Changes to a minibinder against a Limosilactobacillus HxlR-family transcriptional regulator

Target sequence: MDFGNGSGKMTEGKTESGLAYTLNIMANQWQPTMIYWLGFRPLKKKELLMLLPKLSNDQLSAELHTLQNLRIVNPVKNDEDQYSLTDDGDQLRQLIVSSSLWGLQQQDDNEDLISANVVEPENTASLRDLVKYNDTVEKYLG

Starting binder, 72 residues: MKNKSQARLVFLYFLVNQLKEGDHTEEELDAAEKLINIIASQPDTDLSEEQKKRKENLVKRGKKLIEEGRKQ

A model of the two together, with the target as the first chain:
Amino acid sequence: MDFGNGSGKMTEGKTESGLAYTLNIMANQWQPTMIYWLGFRPLKKKELLMLLPKLSNDQLSAELHTLQNLRIVNPVKNDEDQYSLTDDGDQLRQLIVSSSLWGLQQQDDNEDLISANVVEPENTASLRDLVKYNDTVEKYLG
Amino acid sequence: MKNKSQARLVFLYFLVNQLKEGDHTEEELDAAEKLINIIASQPDTDLSEEQKKRKENLVKRGKKLIEEGRKQ
Repeated sequence: MDFGNGSGKMTEGKTESGLAYTLNIMANQWQPTMIYWLGFRPLKKKELLMLLPKLSNDQLSAELHTLQNLRIVNPVKNDEDQYSLTDDGDQLRQLIVSSSLWGLQQQDDNEDLISANVVEPENTASLRDLVKYNDTVEKYLG
Repeated sequence: MKNKSQARLVFLYFLVNQLKEGDHTEEELDAAEKLINIIASQPDTDLSEEQKKRKENLVKRGKKLIEEGRKQ
């Protein structure tokens, strides 16, 4: 099979693996946390800004555009300010949650061996921020 | 069918880790307690038996940390 022998211009290198493709998304500063929260229910951009308070409006729009191009999220029909996960996005969300739980369990069990390289769910609001938005977060968790 | 139980367990870990760090105001402790109680009241639909035990332990640890923070 003639990979990379195209029309004289190097095709963009194939992704080394499906794992590498997934890890590139999961290493993003914002996208895994956005996908995590969208798993509870469809969310408006305003709600995502509340849940990720360090994220600017312009950066949120850029990340949503990227995730939409990757077919991970879509605007909700008849409400383009609201977004939901696609079926593929929900599968990725389940991987993000499972990976996070495995890592959190390891850190908890081996606190003396592992410095905290905790996955992006920690870009979620701090306790100080949660005081301000408690009723909103309660709705999403309940 | 989205599995929310594991996602709530992730957030419970996050809360306990936040409670371990630094001193907290009474308002922060009250907010954390409300969220822990909400998570504790949710069904364990897709949690394994091991995950159920971890949830129970995290709830107890979180409440202990809150009690300790209030004794200032």

The site was a mostly helical surface of the target, with aromatic residues (Tyr36, Trp37, Phe40), several leucines (Leu101, Leu104, Leu127, Leu130, Leu141) and charged groups including Arg93, Asp108, Asp109 and Arg128. The binder's first helix lay across the aromatics and leucines, its second ran from target Leu127 to Leu141, and its third paired arginines with the two aspartates. All structures and outcomes here were computed by predicting the complex and assessing its interface; none was measured.

Trial 1, Asn3→Thr, left the ranking about the same. In the binder's opening loop, Asn3 had only grazed target Arg93, whereas Thr3 hydrogen-bonded to it and rested against target Gln94. The extra contacts brought no clear benefit, and the starting binder remained the working design.

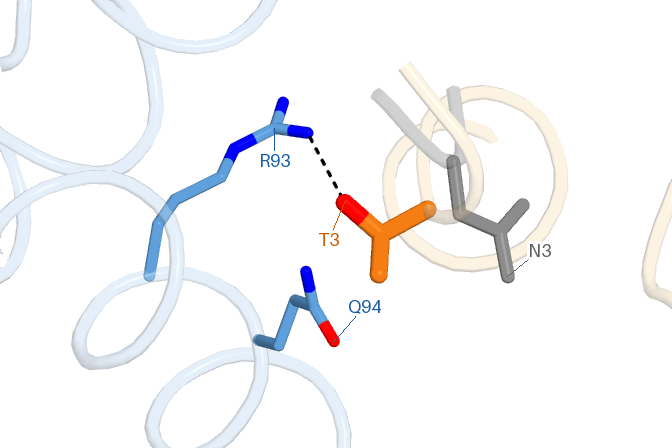
Asn3→Thr near target Arg93 and Gln94, with the old side chain gray, the new one orange and target residues blue. Here and below, any dashes link polar atoms that lie close in one sampled model; the discussion ignores those that don't recur across predictions.

Trial 2 made Ala31→Gly in the second helix, and predicted affinity held steady. Ala31 had touched target Val131 and formed a backbone hydrogen bond to target Asn134; glycine scarcely reached either. A new contact between binder Phe14 and target Leu130 may have compensated. Alanine stayed.

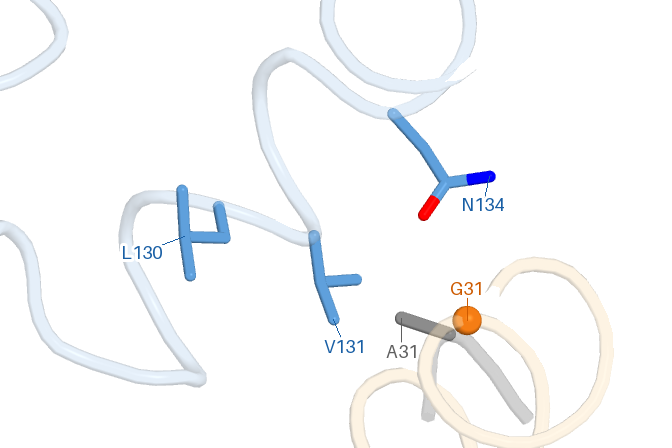
Ala31→Gly beside target Leu130, Val131 and Asn134.

In trial 3, Glu27→Val ranked about level with the working design and was not kept. Both side chains leaned from the second helix onto target Val131, suggesting that this contact did not depend on charge.

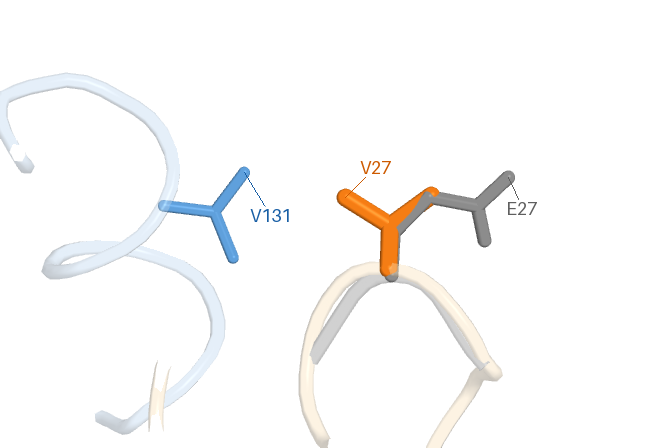
Glu27→Val beside target Val131.

With Lys4→Asn, trial 4 was predicted to bind more tightly. This loop position stayed against target Phe40 but traded a hydrogen bond to that residue's backbone for one to target Arg93. A neutral amide can accept a hydrogen bond from arginine, which probably suited the spot better than another positive charge. Nearby, binder Lys2 gained a salt bridge to target Asp90, and binder Gln6 a hydrogen bond to target Gln94. Asn4 was carried forward.

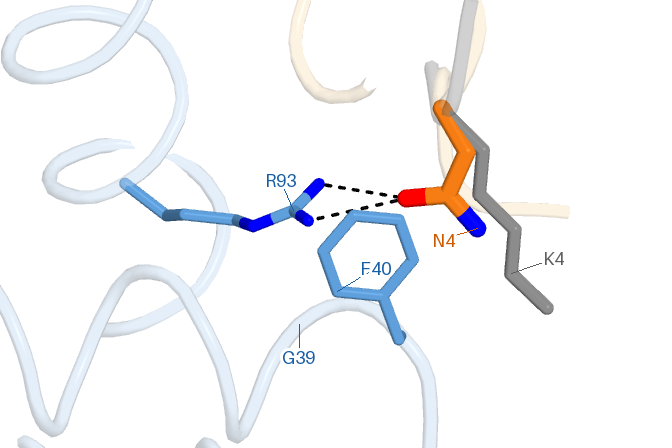
Lys4→Asn with target Gly39, Phe40 and Arg93.

Trial 5 combined Gln6→Lys/Asn17→Gly in the first helix, and predicted affinity increased. Lys6 still lay on target Leu101 but lacked the bond to target Gln94. Position 17 exchanged a faint contact with target Leu104 for faint ones with target Leu113 and Ile114. Between the changes, binder Val10, Tyr13 and Phe14 gained contacts with target Leu104, Leu113 and Val118, respectively, while a few other contacts lapsed. The helix may have settled better onto the hydrophobic surface, though neither change could be credited alone. Both entered the working design.

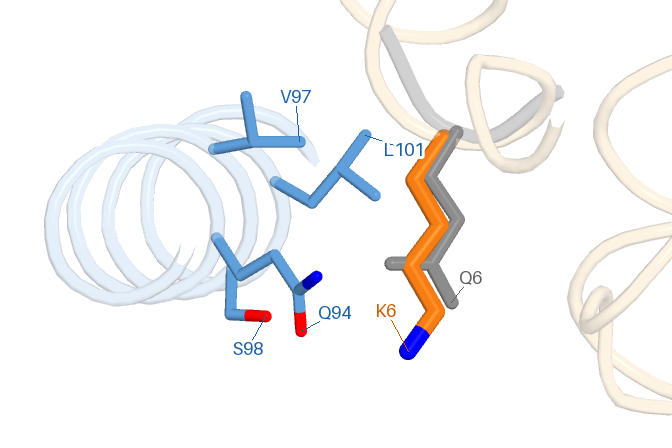
Gln6→Lys with target Gln94, Val97 and Leu101.

Trial 6, Ala7→Phe/His24→Tyr, ranked lower and was dropped. In the first helix, Phe7 kept alanine's contacts with target Tyr36 and Phe40 and added target Arg93 and Val97. In a loop, Tyr24 retained target Leu127 and added Arg128, while binder Glu28 lost touch with that leucine. These contacts, mostly gains, did not explain the result.

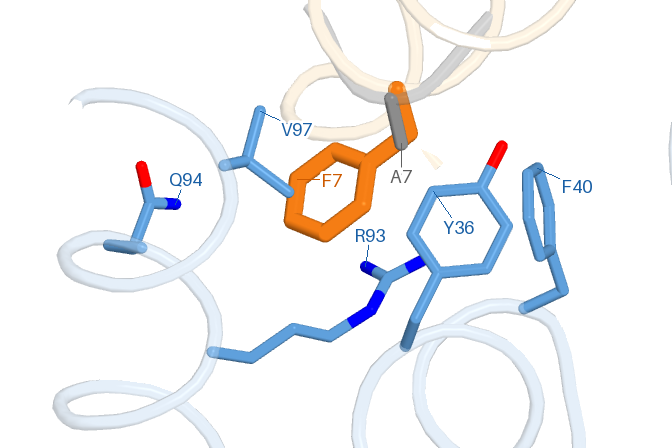
Ala7→Phe among target Tyr36, Phe40, Arg93 and Val97.

Predicted affinity was essentially unchanged by Asn4→Gln/Phe14→Trp in trial 7. Gln4 preserved the asparagine's contacts and added a hydrogen bond to the backbone of target Gly39. In the first helix, Trp14 kept target Leu130 but exchanged target Val118 for the polar Asn117, Thr124 and Ser126. The changes may have been neutral or may have cancelled out; neither was adopted.

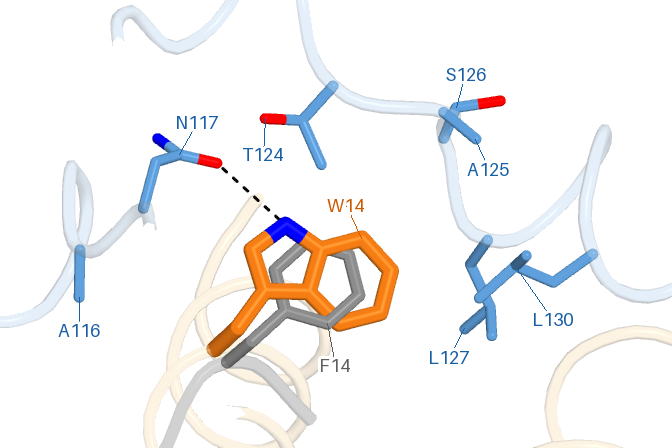
Phe14→Trp with target Asn117, Thr124, Ser126 and Leu130.

Trial 8 introduced Met1→Tyr/Lys20→Ile, with no real shift in rank. Position 1 had no consistent target contact in either form, and position 20, at the end of the first helix, rested on target Ile114 either way. Binder Arg54 gained a salt bridge to target Asp108 without evident benefit. The working design stood.

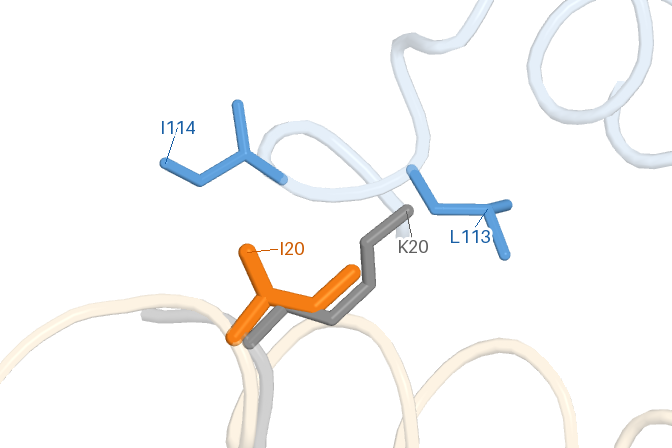
Lys20→Ile beside target Leu113 and Ile114.

In trial 9, Asn4→Glu/Phe14→Arg decreased predicted affinity. Glu4 stayed on target Phe40 and formed a salt bridge with target Arg93. Arg14, however, only brushed target Thr124, whereas phenylalanine had sat against target Val118 and Leu130, and binder Tyr13 lost target Leu113. Putting a charge at that hydrophobic patch seemed the likelier cause, though it was not isolated. Both changes were discarded.

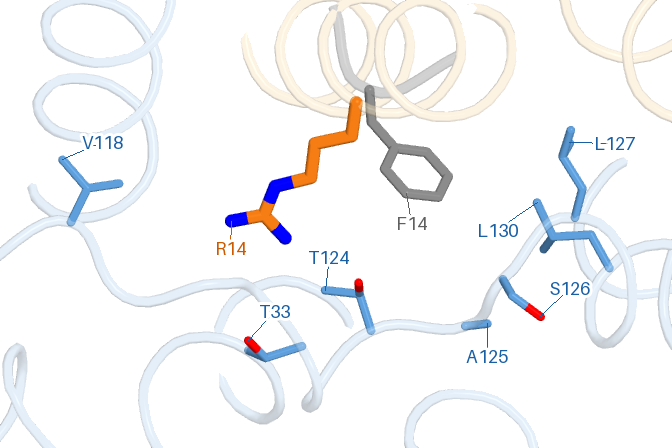
Phe14→Arg with target Val118, Thr124 and Leu130.

Trial 10, Phe14→Trp/Lys71→Ala, was predicted to bind more weakly and was set aside. Trp14 met target Pro121, Ser126 and Leu130 but again lost Val118. Position 71, in the third helix, had no stable target contact before or after. Binder Tyr13, Lys34 and Leu35 lost their links to target Leu113, Glu138 and Val137, respectively. The larger ring may have carried a cost that Gln4 offset in trial 7, or Ala71 may have acted indirectly.

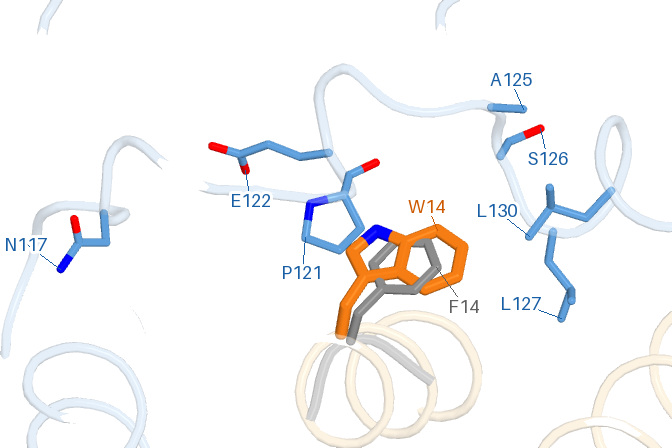
Phe14→Trp with target Pro121, Ser126 and Leu130.

Val10→Phe, in trial 11, ranked lower. From the first helix, the ring kept valine's contacts with target Tyr36, Leu101 and Leu104 and also reached target Ser100 and Glu120. Binder Phe14 lost target Val118, however, suggesting that the added bulk disturbed its neighbour. Valine was retained.

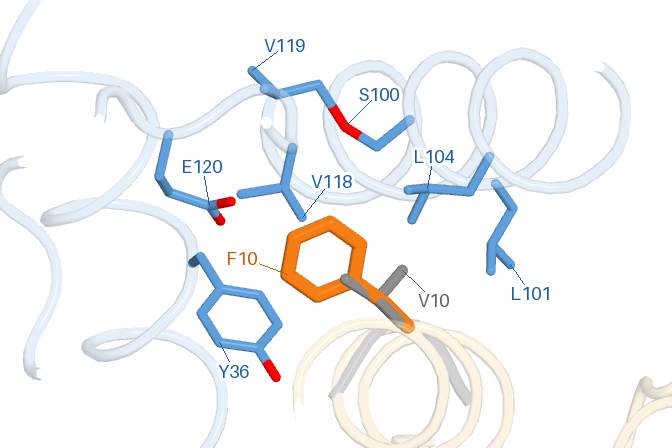
Val10→Phe among target Tyr36, Leu101, Leu104 and Glu120.

Trial 12 paired Asn4→Ser/Phe14→Lys, and predicted affinity decreased. Ser4 touched target Phe40 but made no bond to target Arg93. Lys14 left target Val118 and Leu130 for Leu104. Binder Tyr13 also lost target Leu113, and binder Glu28 its salt bridge to target Arg128. Either change could have been responsible, and neither was kept.

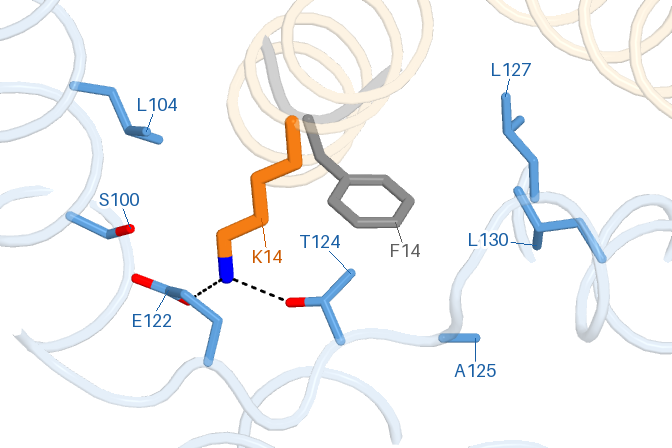
Phe14→Lys with target Leu104, Leu127 and Leu130.

With Tyr13→Thr, trial 13 was predicted to bind far more weakly. From the first helix, tyrosine had spanned target Leu101, Leu104, Gln105, Asp108 and Leu113; threonine reached only Leu104. Binder Val10, Phe14 and Ile38 each lost a hydrophobic contact too. The short, branched side chain apparently could not replace the broad ring, and Tyr13 stayed.

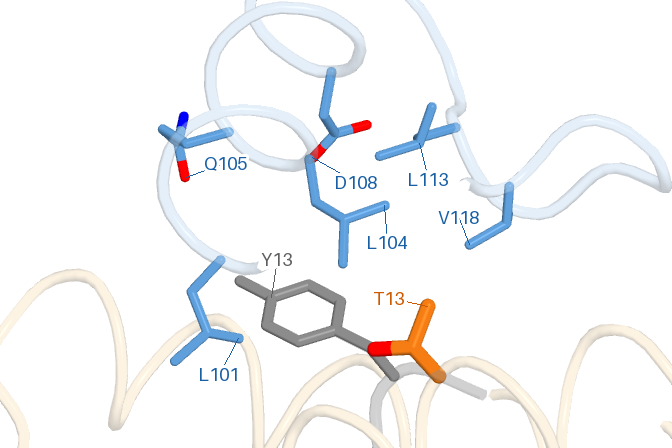
Tyr13→Thr with target Leu101, Leu104, Gln105, Asp108 and Leu113.

Trial 14, Asn4→Tyr, ranked lower than the working design. Tyr4 lay against target Phe40 and hydrogen-bonded to its backbone, much as the original lysine had, but lost the bond to target Arg93. This pointed to the arginine as the more useful partner. Asn4 remained.

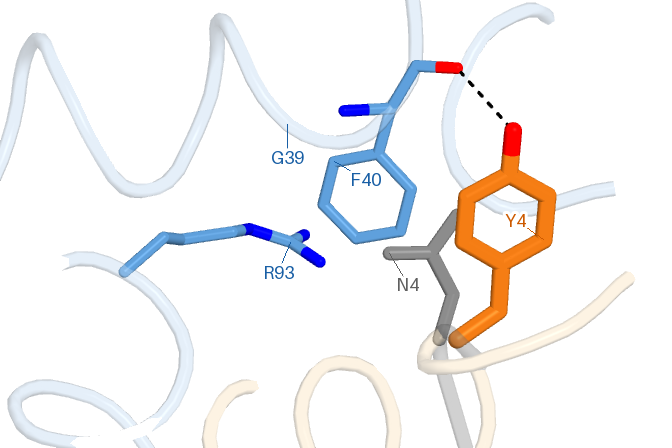
Asn4→Tyr with target Gly39, Phe40 and Arg93.

In trial 15, Asn4→Trp/Arg8→Trp decreased predicted affinity sharply. Trp4 contacted target Phe40, Tyr140 and Leu141, and Trp8, in the first helix, also covered target Phe40 and Leu141. Two hydrogen bonds disappeared, from Asn4 to target Arg93 and from Arg8 to the backbone of target Leu141. Those losses, perhaps with crowding between the rings, may have outweighed the added contact. The pair was dropped.

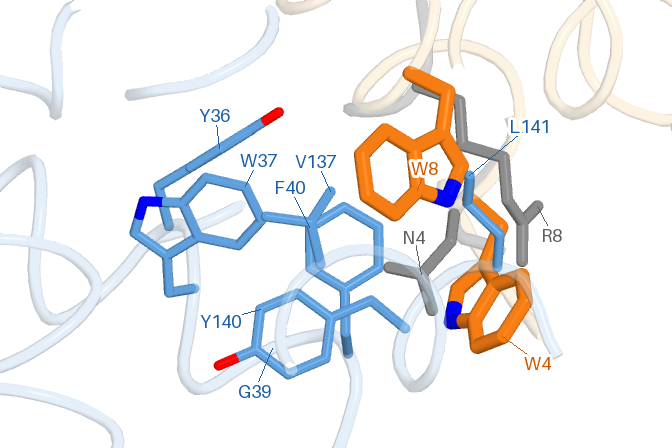
Asn4→Trp/Arg8→Trp with target Phe40, Tyr140 and Leu141.

Trial 16, Asn4→Tyr/Tyr13→Val, ranked far lower and was not adopted. The binder could not be placed reliably on the target, so no contacts could be interpreted. The outcome was consistent with trials 13 and 14, where these positions were changed separately.

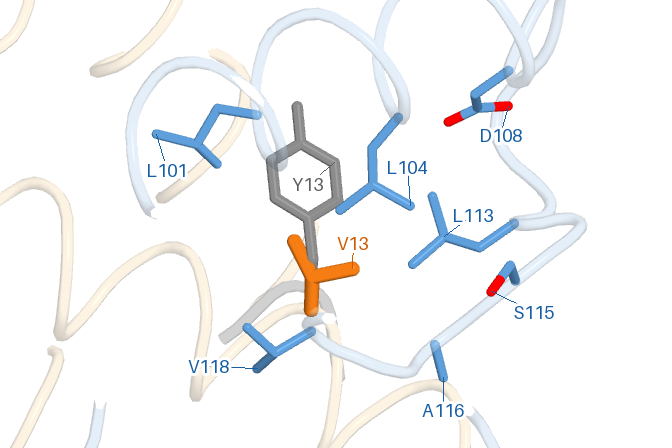
Tyr13→Val with target Leu101, Leu104, Asp108 and Leu113.

The best design overall came from trial 5 and carried Lys4→Asn/Gln6→Lys/Asn17→Gly. It ranked far higher than the start, and its interface was predicted with confidence.

Final sequence: MKNNSKARLVFLYFLVGQLKEGDHTEEELDAAEKLINIIASQPDTDLSEEQKKRKENLVKRGKKLIEEGRKQ

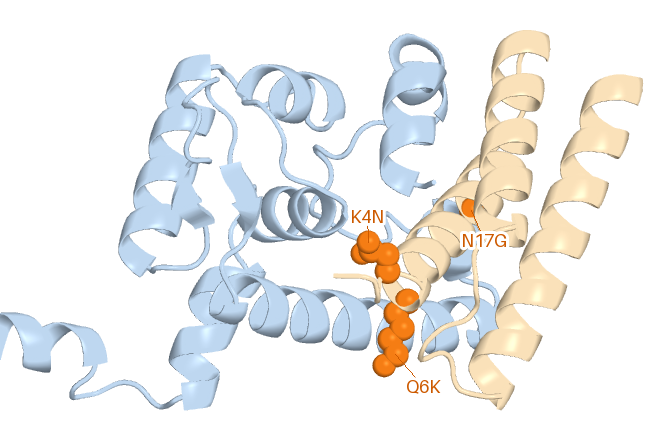
The final complex, with the target pale blue, the binder pale orange and the side chains that differ from the start as orange spheres.

For this target, the predictions favored a closely fitted hydrophobic face on the binder's first helix. That meant a broad tyrosine ring at 13 across target Leu101, Leu104 and Leu113, phenylalanine at 14 against target Val118 and Leu130, compact valine at 10 and probably a small residue at 7. They also favored an amide at binder position 4 that could bond to target Arg93, and Lys6 with Gly17, tested only as a pair. Other modelled contacts came from positions never varied alone: binder Phe11 on target Trp37, binder Arg8 on the backbone of target Leu141, and salt bridges from binder Glu28, Lys34, Arg54 and Arg61 to target Arg128, Glu138, Asp109 and Asp108, respectively.

The predictions argued against short, branched residues at binder position 13, aromatic rings at 4 or 10 and, on evidence from paired changes only, positive charge at 14 or extra bulk at 7 and 8. Larger side chains often touched more of the target without raising predicted affinity.